Substitutions in a minibinder against a Rhodospirillales aldolase

The target is an aldolase from Rhodospirillales, or possibly a single domain of it. The site is a mostly helical surface on which exposed nonpolar side chains lie among acidic and basic ones, and the binder is a helical miniprotein of 64 residues. All structures and outcomes here are computed predictions, not laboratory measurements.

Target sequence: MTTFDDREKAFEAKYRLDQDMDFKTLMRRDKLVGLWAAELMGLTGDAANAYALTVIEAAIDTPDQDIADKVANDLAARNVAVSAADVRTQAALLLDTARAQLNEELSR

Starting binder sequence: MDEETKYLTKEYFRTINPDPDSSEEAFDLAPDLIKRLMKKIFGDRDIEKEIDEAIEELRKERKQ

Modelled complex:
Amino acid sequence: MTTFDDREKAFEAKYRLDQDMDFKTLMRRDKLVGLWAAELMGLTGDAANAYALTVIEAAIDTPDQDIADKVANDLAARNVAVSAADVRTQAALLLDTARAQLNEELSR
Amino acid sequence: MDEETKYLTKEYFRTINPDPDSSEEAFDLAPDLIKRLMKKIFGDRDIEKEIDEAIEELRKERKQ
């Protein structure tokens, strides 16, 4: 019983780290989606970073909703004709980019 | 546990704000978001001090 507790903690730590990497990849993807959309809306510098954080915030606050709908609505409000389906396509491409960036950062 | 909280706070902060050369104004956009994220993950635990310490450690690192 007591020795099982030590093994369980080690297993949970590894499991959490594995989930942490997947979660970080999704957070980075959402930031990259936000930066991509910010560029289309003509935002730069700190304004682009601020917008990207609103995309991450939406994912955290409403995890059962797809951020693509939010991003498409924001783009439409700025007269940028990009559908939620187009945002999902871009997010899929940016997922690979996010994974590559985080893996590179781990190698440092 | 305190080390885990500080570790995850720093990793998530670096994930959303990876540019160490960003302005202090840009840096300051992330702390409230990270606090909300960590509270969702850890629930009702009293982790605010560890989060604040981790953010201050990151702030010191960027100024070196």

In the starting model, the binder's first helix lays Y12, T15 and I16 across target F23, K24, M27 and R28, with I16 also reaching target L53 and I56. Its second helix brings L29, L33 and L37 against the target stretch from A50 to I60. Salt bridges join binder E4 to target R16, binder E11 to target K24, and binder R36 to target E57 and D61. Every substitution below is in the binder, and each candidate is built on the best design so far.

The R14P candidate is predicted to be a much worse binder than the starting design. Binder R14 sits late in the first helix and only grazes target R28, yet with proline there the binder has no reliable placement on the target. So little direct contact is at stake that the likelier cause is the backbone: proline cannot donate a helical hydrogen bond and may distort the turn carrying binder T15 and I16. Arginine stays.

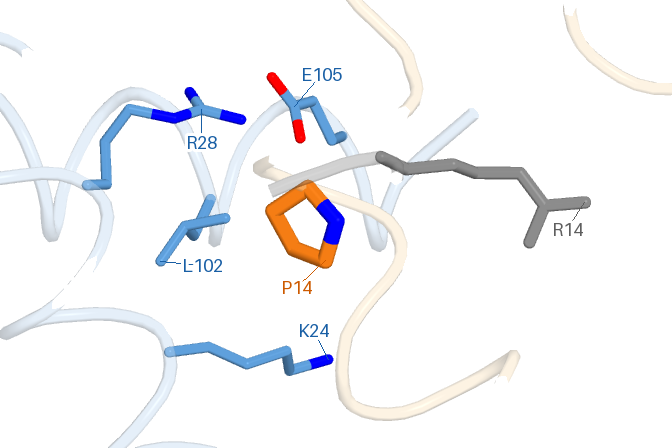
R14P laid onto the earlier design's pose near target K24, R28, L102 and E105, with the old side chain in gray, the new one in orange and target residues in blue. Here and below, any dashes link polar atoms that lie close in one sampled model; the text counts only contacts that most of the models share.

Carrying T15W, the binder is severely impaired in predicted binding relative to the best design so far. The threonine, in the first helix, nestles against target K24, M27 and R28 and makes a backbone hydrogen bond to R28. No dependable complex emerges with tryptophan. A space that suits a small branched side chain probably cannot take an indole ring, and T15 is kept.

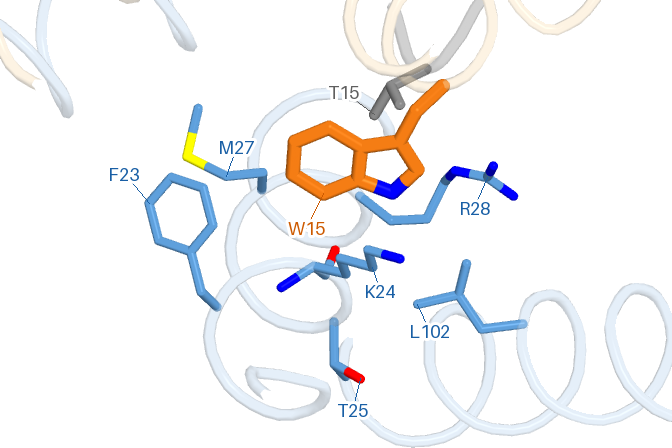
T15W with target F23, K24, M27 and R28.

With L37P and K40E together, modelled recognition of the target is far poorer. Both positions are in the second helix, where L37 rests on target F23, M27 and I60, and K40 also leans on I60. The candidate's pose is too uncertain to read. Proline could break the helix, and glutamate could be repelled by nearby target D61, but the pair does not separate these effects. Neither is carried forward.

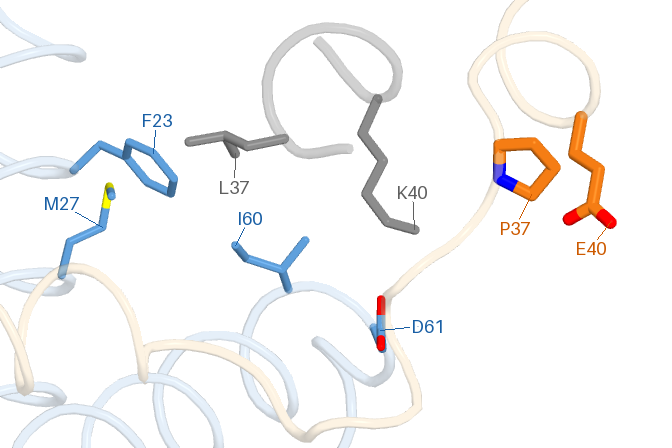
L37P and K40E laid onto the earlier design's pose, with target F23, M27, I60 and D61.

The E4Y candidate looks, in prediction, like neither a better nor a worse binder than the best design so far. Near the start of the first helix, E4 lies against target R16 and pairs with its charge, whereas tyrosine makes no lasting contact. That salt bridge appears to contribute little, as is common for ion pairs at the edge of an interface. E4 remains.

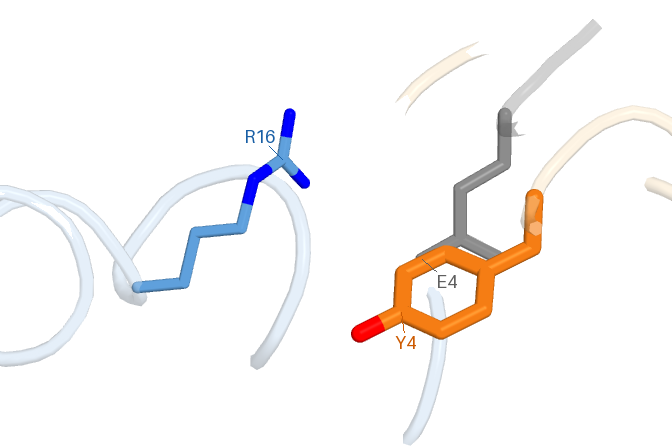
E4Y beside target R16.

With L8F, the binder is expected to be greatly impaired in binding. The leucine, in the first helix, only brushes target R16 and D20, and the phenylalanine candidate finds no convincing pose. Those light contacts do not explain so large a loss, although a rigid ring may be hard to fit beside these charged residues. The substitution is dropped.

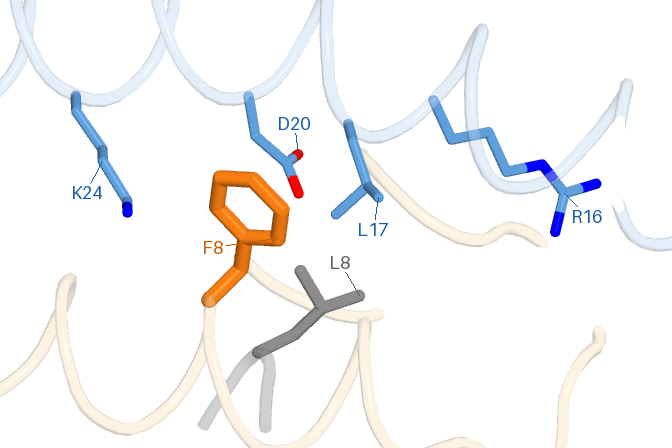
L8F with target R16, L17, D20 and K24.

In the P18T candidate, predicted recognition of the target is poorer. Binder P18 lies in the loop after the first helix, in glancing contact with target R28 and K31. Threonine keeps both light contacts and adds another with target E105. Since the contacts hardly change, the cost may come from losing proline's restraint on the loop. The starting design still stands.

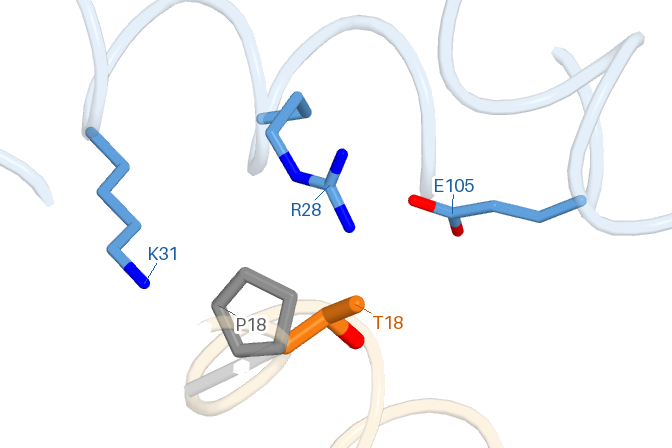
P18T near target R28, K31 and E105.

The R36K candidate is computed to be a better binder than the best design so far. In the second helix, arginine lies along target E57 and forms salt bridges with E57 and D61. Lysine keeps both bridges and rests on target I60 instead. Elsewhere, binder K40 gains a hydrogen bond to the backbone of target I60, while binder Y12 stops packing against target D20 but keeps its hydrogen bond there. The slimmer cation plausibly lets the helix settle more comfortably while still satisfying the acidic pair. R36K is carried forward.

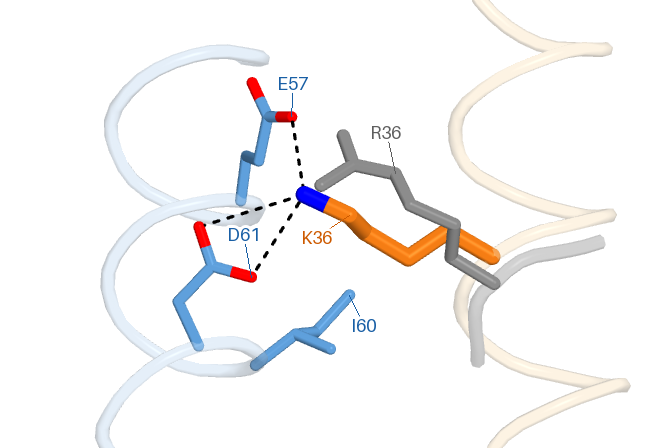
R36K with target E57, I60 and D61.

Carrying L29Y, the binder is impaired in modelled binding relative to the R36K design. Leucine, early in the second helix, covers target A50 and L53. Tyrosine holds only L53, and farther along the helix binder L37 loses its contact with target I60. The larger ring may sit poorly over the alanine and shift the helix. L29 is retained.

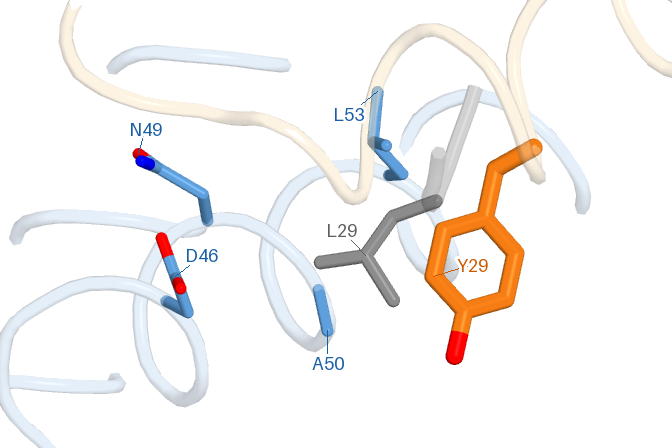
L29Y with target D46, N49, A50 and L53.

In the Y12R candidate, recognition of the target is predicted to be much poorer. Binder Y12 does two jobs from the first helix, hydrogen bonding to target D20 and packing against F23, K24 and M27. Arginine yields no trustworthy pose. Although it could in principle pair with D20, it lacks the aromatic ring and brings positive charge near target K24, either of which could account for the loss. Tyrosine stays.

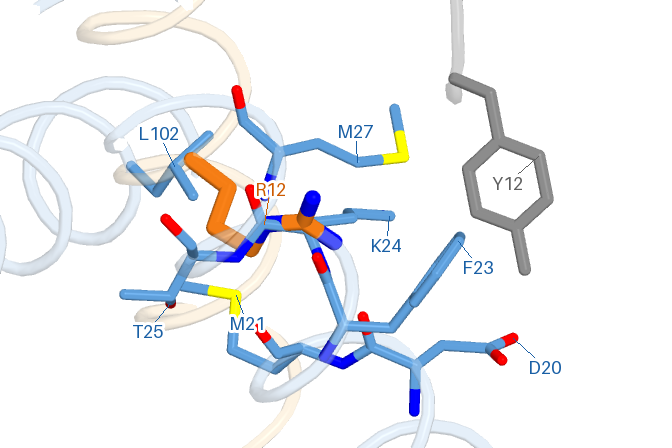
Y12R laid onto the earlier design's pose, with target D20, F23, K24 and M27.

The candidate combining Y12W and T15Y looks like a far worse binder in the model. The original residues, a helical turn apart, share target K24 and M27 and make hydrogen bonds to target D20 and R28, respectively. With both enlarged, the binder cannot be placed with any certainty. Crowding is a reasonable inference and would agree with T15W, but the blame cannot be assigned to either substitution alone. Both are discarded.

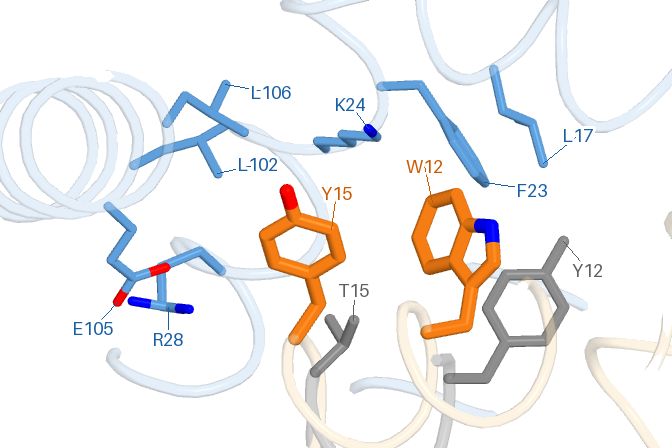
Y12W and T15Y with target L17, F23, K24 and R28.

Carrying Y12L and A26K, the binder is heavily impaired in computed binding. Leucine at position 12 only skims target L17 and F23, giving up tyrosine's hydrogen bond and close packing. In the second helix, A26 is in faint contact with target D46 and N49, and its lysine replacement settles against N49. Binder S23 and K40 also lose their hydrogen bonds to target D46 and I60, and binder L29 leaves target A50. The damage fits an important role for Y12, although A26K may contribute. Neither is kept.

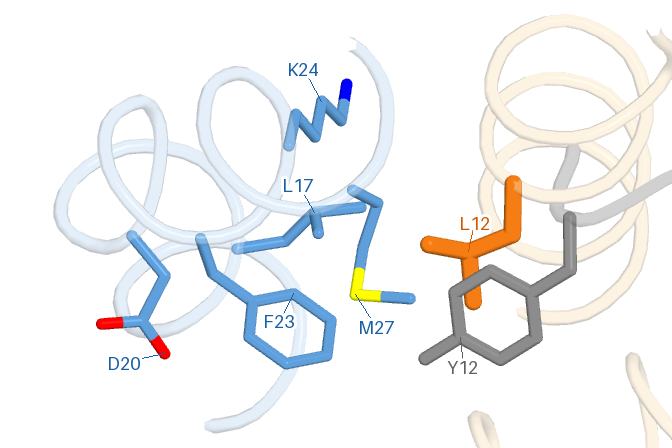
Y12L with target L17, D20, F23, K24 and M27.

In the L37H candidate, modelled recognition of the target is poorer. Leucine spans target F23, M27 and I60, while the more polar histidine reaches only I60. Binder Y12 loses its hydrogen bond to target D20 and its packing against F23 and K24. New contacts appear between binder E4 and L8 and target K14, and between binder F42 and target A10. The binder seems to shift into an arrangement that does not repay what is lost, so L37 remains.

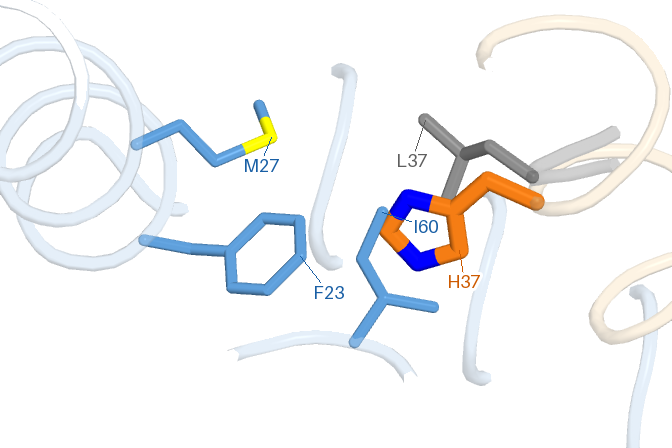
L37H with the old binder laid onto the new pose, beside target F23, M27 and I60.

The L37G candidate is predicted to bind far less well than the best design so far. Glycine has no side chain to lay on target F23, M27 and I60, and keeps only marginal contact with F23 and I60. Binder I41 now meets target F23, evidently without compensating. Glycine may also loosen the helix, but together with the histidine result this suggests that the patch needs a substantial nonpolar side chain. Leucine is again kept.

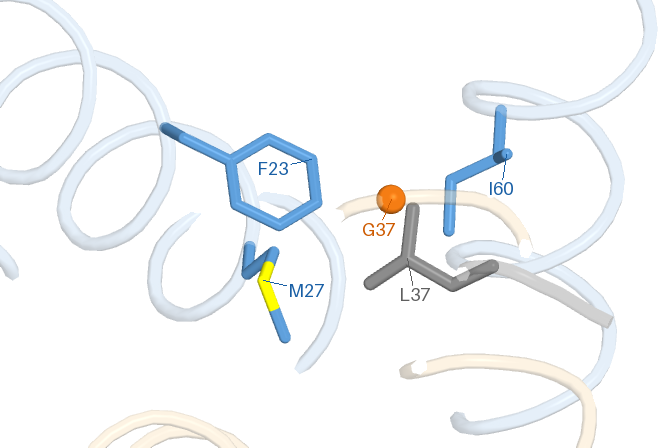
L37G with target F23, M27 and I60.

With P18E, the binder is sharply impaired in predicted binding. In the best design so far, this loop proline rests against target R28. Glutamate might seem a natural partner for target R28 and K31, but the candidate has no well-defined pose. As with threonine, the loop may depend on proline's shape and rigidity, which a complementary charge does not supply. The substitution is set aside.

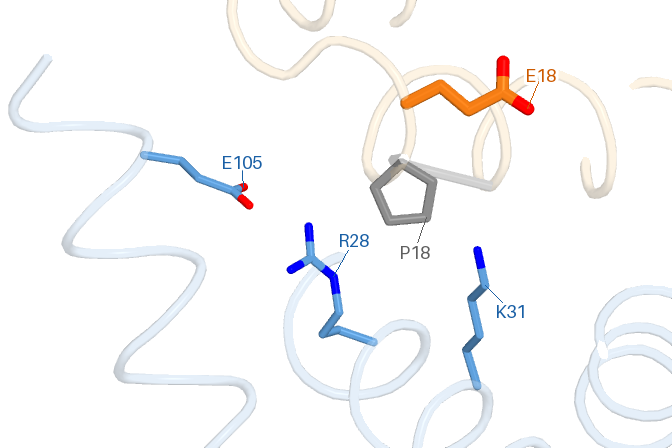
P18E near target R28, K31 and E105.

In the I16Y candidate, computed recognition of the target is far poorer. At the end of the first helix, isoleucine fits among target M27, L53 and I56 and makes a backbone hydrogen bond to K31. Tyrosine leaves the binder without a credible placement. Its long ring and polar hydroxyl are probably a poor match for this compact nonpolar hollow. I16 stays.

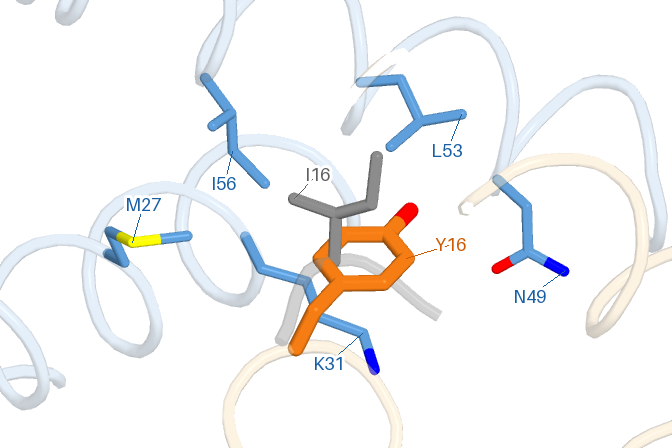
I16Y with target M27, K31, L53 and I56.

The K63N candidate is predicted to bind about as well as the best design so far. Position 63 is in the third helix, near the binder's C terminus, and neither lysine nor asparagine holds a contact with the target. Binder L29 loses its packing against target L53, at no apparent cost. With no gain, the substitution is not carried forward.

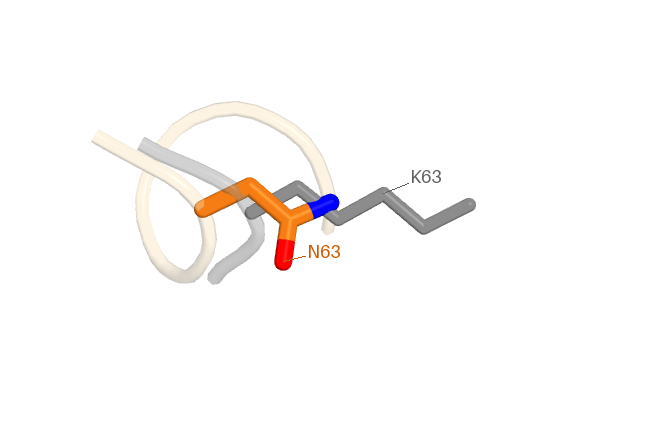
K63N, with no target residue close enough to be drawn.

Carrying P18Y, the binder is impaired in modelled binding. Proline's contact with target R28 disappears, and tyrosine only grazes target K31. A small polar residue, an acid and an aromatic have now all fared worse here, which supports the inference that proline itself helps shape the loop. P18 is retained.

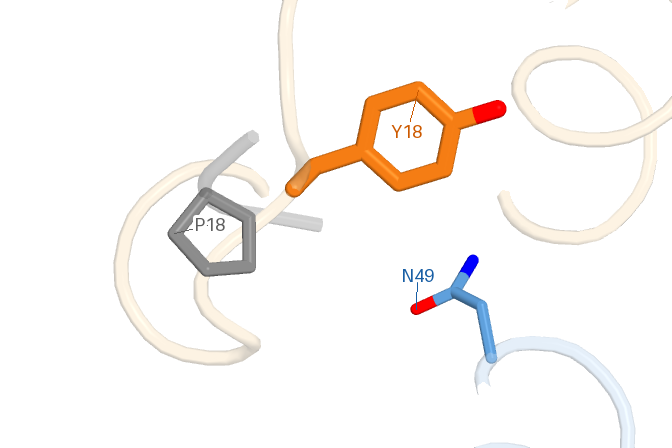
P18Y with the old binder laid onto the new pose, and target N49 drawn.

In the P31G candidate, predicted recognition of the target is better. Position 31 is in the second helix, and neither residue makes a persistent contact with the target. Binder L29 stops packing against target L53, and binder K36 against target I60, so the contacts do not explain the gain. Removing a proline from within the helix may relieve strain, even though glycine is itself a weak helix former. P31G is carried forward alongside R36K.

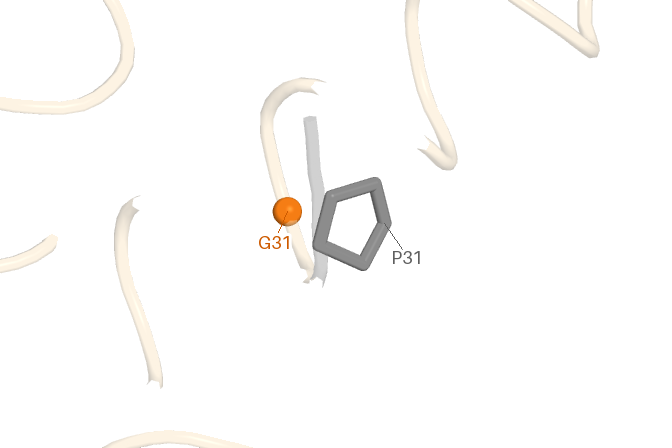
P31G, with no target residue near enough to be shown.

The candidate with M1P and I41M looks, in the model, like a better binder than the best design so far. Position 1, at the binder's N terminus, has no stable target contact before or after. Late in the second helix, I41 only brushes target F23, whereas the longer, more flexible methionine lies against target R16. Binder E4 loses its salt bridge to that arginine, an interaction that already seemed dispensable with E4Y. The methionine contact is a possible source of the gain, but neither substitution is tested alone. Both are kept.

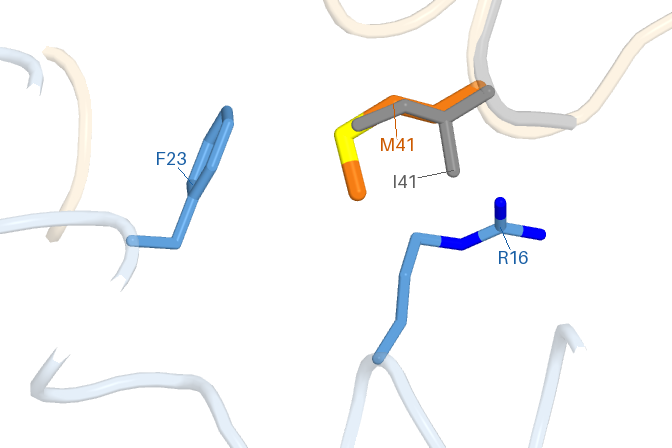
I41M with target R16 and F23.

The best design overall carries M1P, P31G, R36K and I41M. It is predicted to bind far better than the starting design, and its interface is modelled with confidence.

Final binder sequence: PDEETKYLTKEYFRTINPDPDSSEEAFDLAGDLIKKLMKKMFGDRDIEKEIDEAIEELRKERKQ

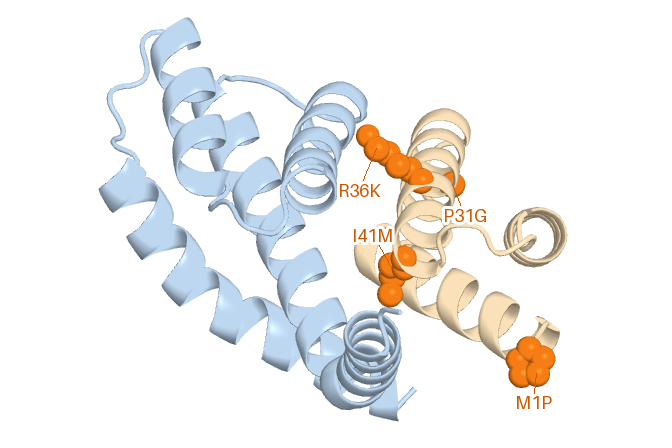
The whole final complex, with the target in pale blue, the binder in pale orange and the side chains that differ from the start as orange spheres.

The predictions favor a binder that covers the target's nonpolar surface with closely sized side chains from two helices. On the first helix, that means tyrosine at 12 to hydrogen bond with target D20 and cover F23, K24 and M27, a small threonine at 15 against target K24, M27 and R28, and isoleucine at 16 among target M27, L53 and I56. On the second, it means leucine at 29 over target A50 and leucine at 37 over target F23 and I60. Binder L33 lies between them on target L53, I56, E57 and I60, although no candidate tests it.

Around this core, the models prefer lysine to arginine at binder position 36, facing target E57 and D61, and proline at 18 beside target R28. The final interface also has a salt bridge from binder E11 to target K24, a hydrogen bond from binder S23 to target D46, and hydrogen bonds from binder K40 to the backbone of target I60 and D61, none of them probed in isolation. Glycine is favored over proline at binder position 31, and methionine at 41, reaching target R16, is favored in combination with proline at 1.

The predictions argue against larger aromatics at binder positions 8, 15, 16 and 29, arginine in place of Y12, histidine or glycine in place of L37, a proline at helical position 14, and replacing the loop proline at 18. The computed gains come from modest changes that leave the core side chains in place.